# Substitutions in a minibinder against a Deinococcus DUF5063 protein

The target is a DUF5063 domain-containing protein from Deinococcus.

Target sequence: MKLETAVMLARVRRVHAALLDRGDLTAGALADLLVDLRQEVQGLPFGVPDADDLPREAYRDLRARIARAWPEPGFYDPATGRALGHCDLPAEIGDALDDLTDLTLDLGTALALADTDEADALAWLRFSHDAHWGDHVQDVTRHLRWLG

Starting binder sequence: PFYFKNKFELYKVQFEVILDAFEEKKENGELSDDTIEEIEDTIDEYYDAFDDNDVEEMYEALLSLADLLNQ

Predicted complex (target, then binder):
């Protein structure tokens, strides 16, 4: 593994916290954190979580928290990152708050699994990247960089 | 939303992810013929376990598949 387990989980905690409590971060700074996280997760080996329960927060509650912390992101053109209203009508429309909320949910599950078994947390992180949040992060990063 | 009621549902999606990774690695020439054969045999074991709703055997097959892909 390219990173130690503890270092990976500390990075996951940092990104999860930034999504929920922005501090002084710009949208561009969040983009950099997300790109770095995705690169590290893509280096993890395939694994299979062995968890009886997968903890899950309510999507709507997290979406509201993220919208308060990050009011600028919105609907956007995934190909360019430009907000709707600043581009020609795109073939597909990205939803940045949905992308960030989906990521926050999956990172939160990884952190909860880490309380029981760090190997399960890493296996979940790689799996959820491949099945769910990885492409969303790739798309939303363009929007976050456009916002600056 | 990305949600799983239990291990059986989780493992079904994990298997789909593993199959996609297998096909990609095979297409890119990253797997030996012997490894491809072992993977295909283990896929058969997974389907046998799936047909029986044997979650523990599904898990063991998935672990074997992951190990073969990680080599």
């Amino acid at each position: 593994m390219k990173l130690e387990t503890a270092v990976m989980l500390a990075r996951v905690r940092r990104v999860h916290a930034a999504l929920l409590d922005r501090g002084d971060l710009t949208a561009g700074a969040l983009a950099d954190l997300l790109v770095d996280l995705r690169q590290e997760v893509q280096g993890l080996p395939f694994g299979v979580p062995d968890a009886d329960d997968l903890p899950r927060e309510a999507y709507r509650d997290l979406r509201a928290r993220i919208a308060r912390a990050w009011p600028e992101p919105g609907f956007y053109d995934p190909a360019t990152g430009r907000a709707l209203g600043h581009c020609d009508l795109p073939a597909e429309i990205g939803d940045a708050l949905d992308d960030l909320t989906d990521l926050t949910l999956d990172l939160g599950t990884a952190l909860a699994l880490a309380d029981t078994d760090e190997a399960d947390a890493l296996a979940w992180l790689r799996f959820s990247h491949d099945a769910h949040w990885g492409d969303h992060v790739q798309d939303v990063t363009r929007h976050l960089r456009w916002l600056g | 939303p990305f949600y799983f009621k239990n291990k059986f549902e989780l493992y079904k999606v994990q298997f789909e992810v593993i199959l996609d990774a297998f096909e990609e690695k095979k297409e890119n020439g990253e797997l030996s013929d012997d490894t491809i054969e072992e993977i295909e045999d283990t896929i058969d074991e997974y389907y046998d376990a799936f047909d029986d709703n044997d979650v523990e055997e599904m898990y063991e097959a998935l672990l074997s598949l992951a190990d073969l892909l990680n080599q």

All structures and effects on binding described here are computed, not measured.

## Step 1. Y59V and N70Q

Both substitutions fall in binder helix 3. Y59 rests against target V48 and D50, while N70 contacts target P45 and F46 and hydrogen-bonds to the F46 backbone.

The modelled interface deteriorates sharply, leaving the starting design as the incumbent. The variant cannot be placed reliably on the target. Valine may be too short to replace the ring, or glutamine too long to keep the hydrogen bond.

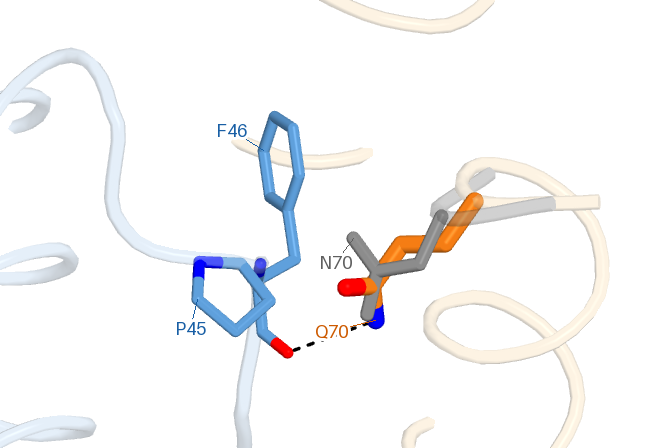
Binder N70Q beside target P45 and F46, with the old side chain gray, the new one orange and target residues blue. Dashes in these pictures mark polar contacts in a single prediction; the discussion ignores those that don't recur across predictions.

## Step 2. Y3F, V13F and A66L

Y3, in the binder's N-terminal loop, touches target R56. V13 in helix 1 meets target F127, and A66 in helix 3 meets target F46.

A large deterioration follows, and the model settles on no dependable binding position. Larger side chains at 13 and 66 could crowd the target's rings, but their effects cannot be separated from the loss of the Y3 hydroxyl.

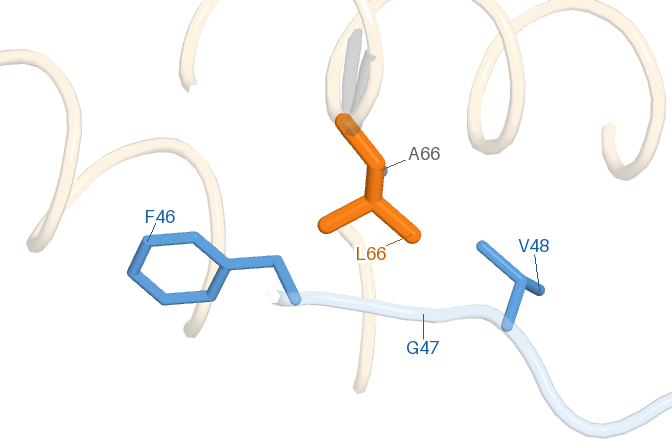
Binder A66L near target F46, G47 and V48, with the variant laid onto the earlier design's pose.

## Step 3. L62P and L63E

These adjacent leucines in binder helix 3 both lie against target V48.

The modelled interface deteriorates severely, and the binder's placement becomes uncertain. Proline lacks a backbone amide hydrogen and may disrupt the helix, while glutamate brings charge to a nonpolar contact. This step alone cannot distinguish the two.

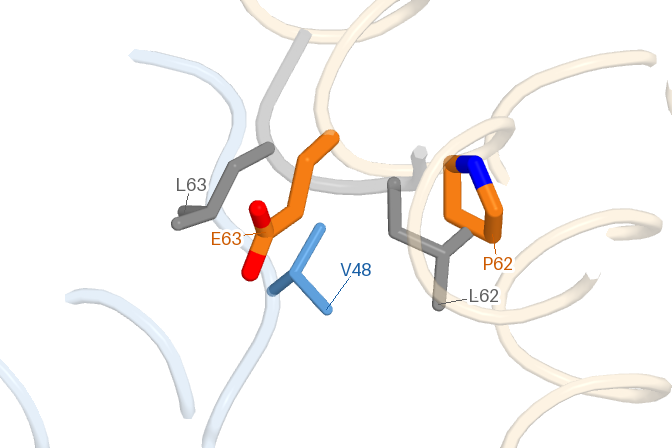
Binder L62P and L63E beside target V48.

## Step 4. N70V

Only binder N70 changes, the helix 3 residue that touches target P45 and F46 and hydrogen-bonds to the latter's backbone.

The modelled interface deteriorates greatly, with no credible arrangement of the complex. A valine side chain cannot form hydrogen bonds, which suggests that the asparagine amide anchors this end of the binder.

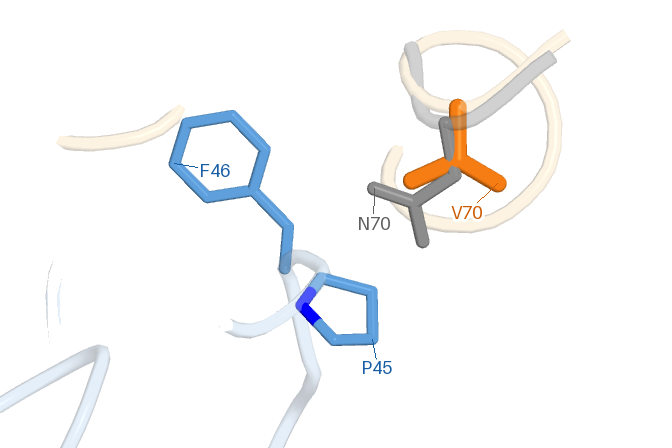
Binder N70V beside target P45 and F46.

## Step 5. Y3N and Y59V

Two binder tyrosines are replaced: Y3 in the loop, against target R56, and Y59 in helix 3, against target V48 and D50.

The modelled interface deteriorates, so the starting design remains the incumbent. N3 only grazes R56, V59 has no persistent target contact, and binder Q14 loses touch with target V48. Valine probably cannot span the distance that the tyrosine covers.

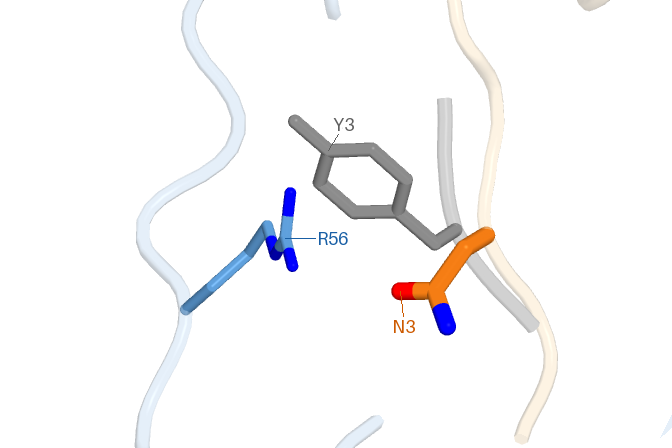
Binder Y3N beside target R56.

## Step 6. Y3N and L63E

The loop substitution at binder Y3, which contacts target R56, is now paired with one at L63, which contacts target V48 from helix 3.

The modelled interface improves, and this variant becomes the incumbent. N3 and E63 merely brush their respective partners, so the contacts do not explain the gain. Since both are tolerated here, Y59V is the likelier cause of the loss in step 5, and L62P of that in step 3.

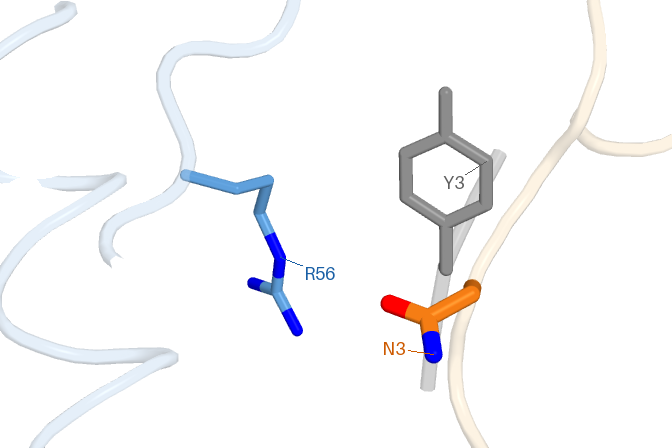
The binder's Y3N substitution, shown with target R56.

## Step 7. F2L

In the incumbent's loop, F2 makes a backbone hydrogen bond to target R56 and sits among target D106, W124, F127, S128, A131 and H132.

The modelled interface is essentially unchanged, and the incumbent stays. L2 keeps the hydrogen bond and the contacts other than D106 and F127. Elsewhere, binder P1 reaches target D102 and binder Q14 hydrogen-bonds to the target G47 backbone, while binder L10 leaves target L54. These gains and losses may roughly cancel.

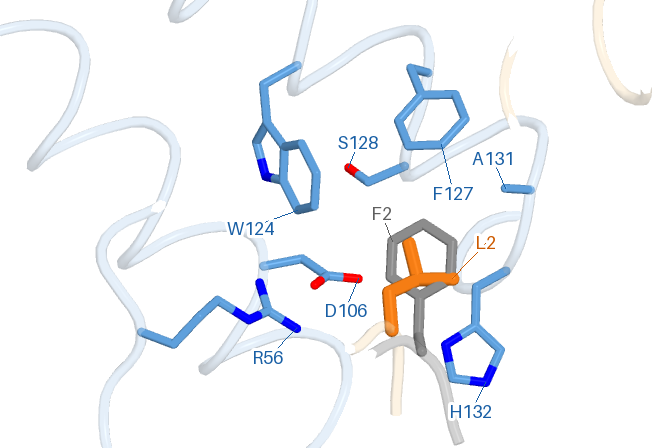
Binder F2L among target R56, D106, W124, F127, S128, A131 and H132.

## Step 8. Y11V, Y59M and N70V

Binder Y11 in helix 1 touches target V48. In helix 3, Y59 touches target V48 and D50, and N70 lies against target P45 and F46, hydrogen-bonded to the F46 backbone.

The modelled interface deteriorates markedly, and no trustworthy placement emerges. N70V has a similar effect alone in step 4 and could account for this result, so little is learned about the other two substitutions.

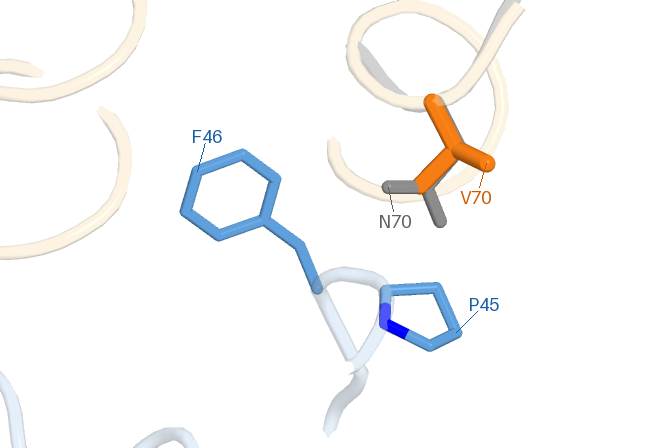
Binder N70V near target P45 and F46, with the variant laid onto the earlier design's pose.

## Step 9. Q14I

Q14 projects from binder helix 1 toward target V48, P49 and F127.

This substitution improves the modelled interface and joins Y3N and L63E in the incumbent. I14 touches the same residues. All are nonpolar, so the likely benefit is a better chemical match: isoleucine offers hydrocarbon surface without the cost of shielding a polar amide from water.

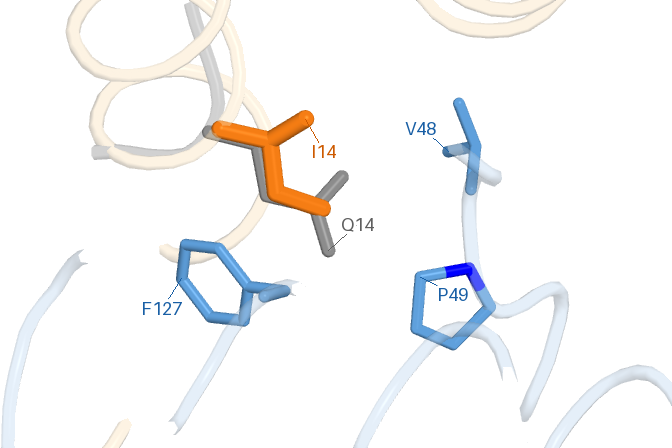
Binder Q14I among target V48, P49 and F127.

## Step 10. F2Y and F4I

Both phenylalanines belong to the binder's N-terminal loop. F2 contacts target W124, F127, S128, A131 and H132 and has a backbone hydrogen bond to target R56. F4 contacts target L54, W124 and F127.

The modelled interface deteriorates steeply. Y2 retains only H132 and loses the hydrogen bond, while I4 loses W124. The added hydroxyl may fit poorly, or the smaller residue at 4 may leave the loop unsupported.

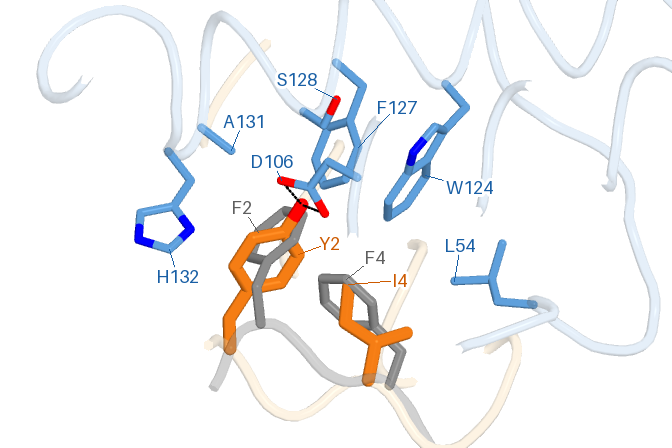
Binder F2Y and F4I with target L54, D106, W124, F127, S128, A131 and H132.

## Step 11. F2M, L10I and L62A

Binder F2 occupies the site around target W124, A131 and H132. L10 in helix 1 touches target L54 and F127, and L62 in helix 3 touches target V48.

Together these substitutions cause a large deterioration. M2 keeps its backbone hydrogen bond but loses A131, I10 trades target F127 for A51, and A62 still reaches V48. Binder P1 gains contact with the target's Y59. Looser hydrophobic packing is a plausible cause, though no substitution is isolated.

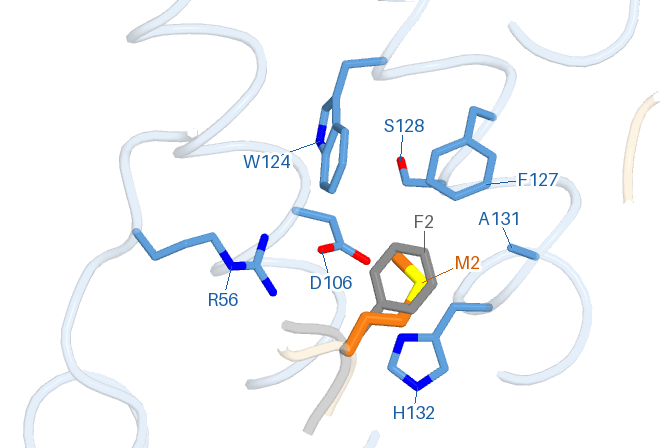
Binder F2M among target R56, D106, W124, F127, S128, A131 and H132.

## Step 12. F2H, L10M and N70E

In the binder, loop residue F2 lies by target W124 and H132, L10 bridges target L54 and F127, and N70 hydrogen-bonds to the backbone of target F46.

The modelled interface deteriorates severely, leaving the binding geometry unresolved. Histidine makes position 2 more polar, and a charged glutamate side chain cannot donate a hydrogen bond as asparagine can. Either may contribute, as may L10M.

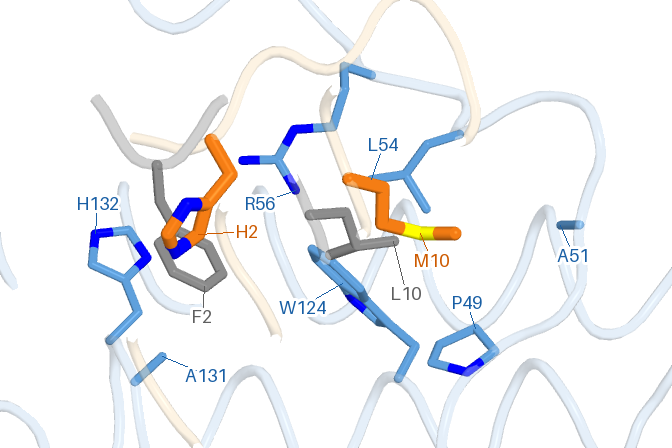
Binder F2H and L10M with target P49, A51, L54, R56, W124, A131 and H132.

## Step 13. Y11V and K25L

Both positions are in binder helix 1, where Y11 leans on target V48 and K25 makes only glancing contact with target F46.

The outcome is a large deterioration of the modelled interface. Neither new residue holds a stable target contact. Binder F2 also loses its hydrogen bond to target R56, and binder K7 and L10 lose target A51 and L54, respectively. Such scattered losses suggest that the helix and loop shift together.

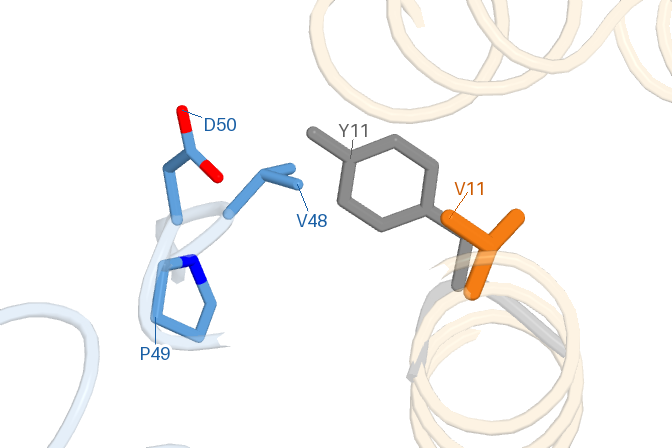
Binder Y11V near target V48, P49 and D50.

## Step 14. K7F, L10A and I14Q

In binder helix 1, K7 forms salt bridges with target D50 and D52 and touches target A51. L10 contacts target L54 and F127, and I14 contacts target V48, P49 and F127.

The modelled interface deteriorates greatly, and the binder sits differently on the target. F7 meets target A67 and P71, A10 has no lasting contact, and Q14 touches target F75 and hydrogen-bonds to its backbone. Losing charge pairing and hydrophobic surface together probably undermines the original arrangement.

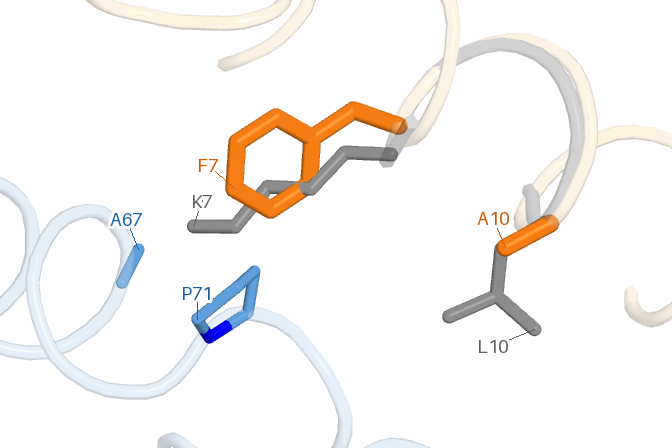
Binder K7F and L10A with target A67 and P71, the old binder laid onto the new pose.

## Step 15. F2L, V13A and I18F

Binder F2 contacts target W124, F127, S128, A131 and H132 from the loop. In helix 1, V13 touches target F127, while I18 has no consistent target partner.

The modelled interface improves, and all three substitutions enter the incumbent. F18 now reaches target F46 and V48, and A13 still touches F127. L2 gives up F127 but keeps its backbone hydrogen bond to target R56. Binder P1 gains target D102 and binder K25 settles against F46, while binder I14 loses V48.

F2L alone is neutral in step 7, so the new aromatic contact at 18 is a plausible source of the gain, although V13A or the combination may also matter.

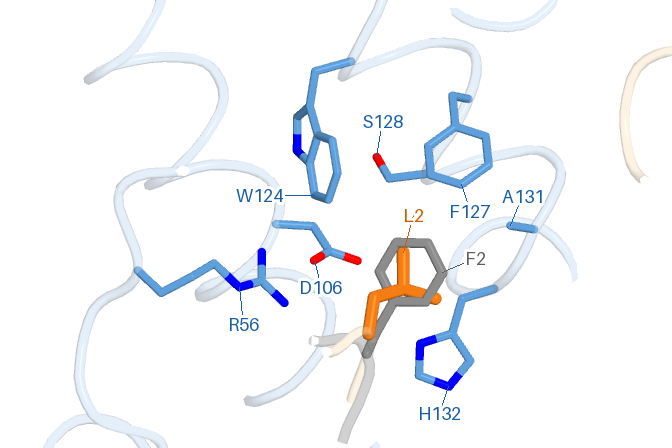
Binder F2L shown with target R56, D106, W124, F127, S128, A131 and H132.

## Step 16. K25R, E63Q and N70I

Binder K25 in helix 1 contacts target F46. In helix 3, E63 rests on target V48, and N70 touches target P45 and F46 while hydrogen-bonding to the F46 backbone.

The modelled interface deteriorates sharply, and the incumbent is retained. R25 has no sustained target contact, Q63 only skims V48, and I70 keeps P45 alone. The missing hydrogen bond is a likely contributor, in line with step 4.

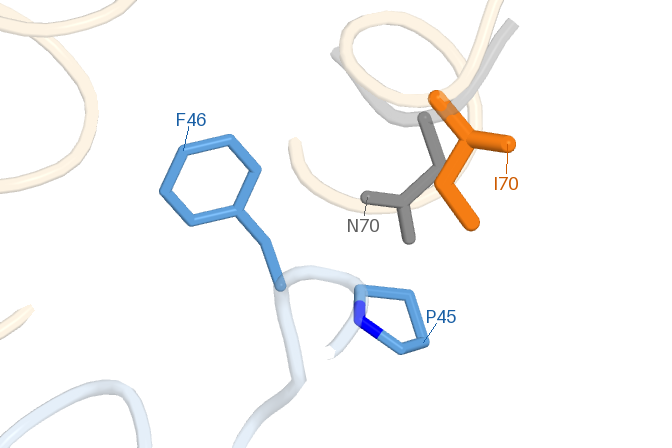
Binder N70I beside target P45 and F46.

## The resulting design

The best design is that of step 15, which carries F2L, Y3N, V13A, Q14I, I18F and L63E. Its modelled interface is greatly improved over the start and is predicted with confidence.

Final binder sequence: PLNFKNKFELYKAIFEVFLDAFEEKKENGELSDDTIEEIEDTIDEYYDAFDDNDVEEMYEALESLADLLNQ

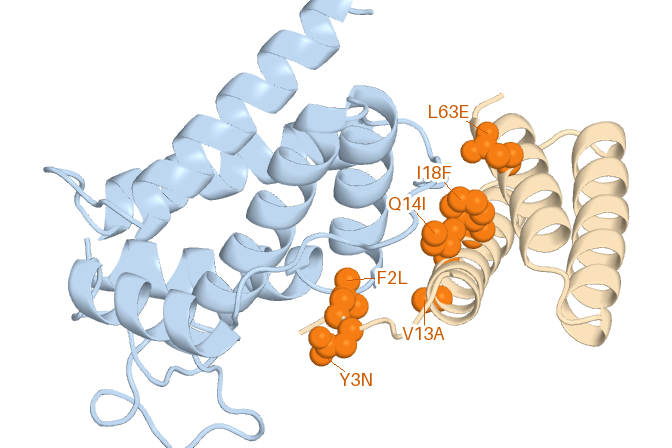
The whole final complex, with the target pale blue, the binder pale orange and side chains that differ from the start as orange spheres.

## What this target wants from a binder

The predictions favor hydrophobic coverage of two target regions: the loop containing F46, V48 and P49, and the surface from W124 to H132. In the binder, this means leucine or phenylalanine at 2, isoleucine over glutamine at 14, and retention of F4, L10, Y11, Y59 and L62, although those five change only alongside other substitutions. Phenylalanine at 18 is favored in combination with L2 and A13. Binder V17, A21 and L69 also line the interface but are never varied.

Among polar contacts, the predictions favor binder N70 at the target F46 backbone, binder K7 opposite target D50 and D52, and a backbone hydrogen bond from binder position 2 to target R56. The evidence is strongest for N70, since every variant that replaces it deteriorates greatly, including N70V alone.

The predictions also disfavor combinations that shrink binder Y11 or Y59 to valine, put proline or alanine at 62, enlarge 13 and 66 together, or place a more polar ring at 2. Position 63 tolerates charge and position 3 needs no ring, so not every residue near the target has to be hydrophobic.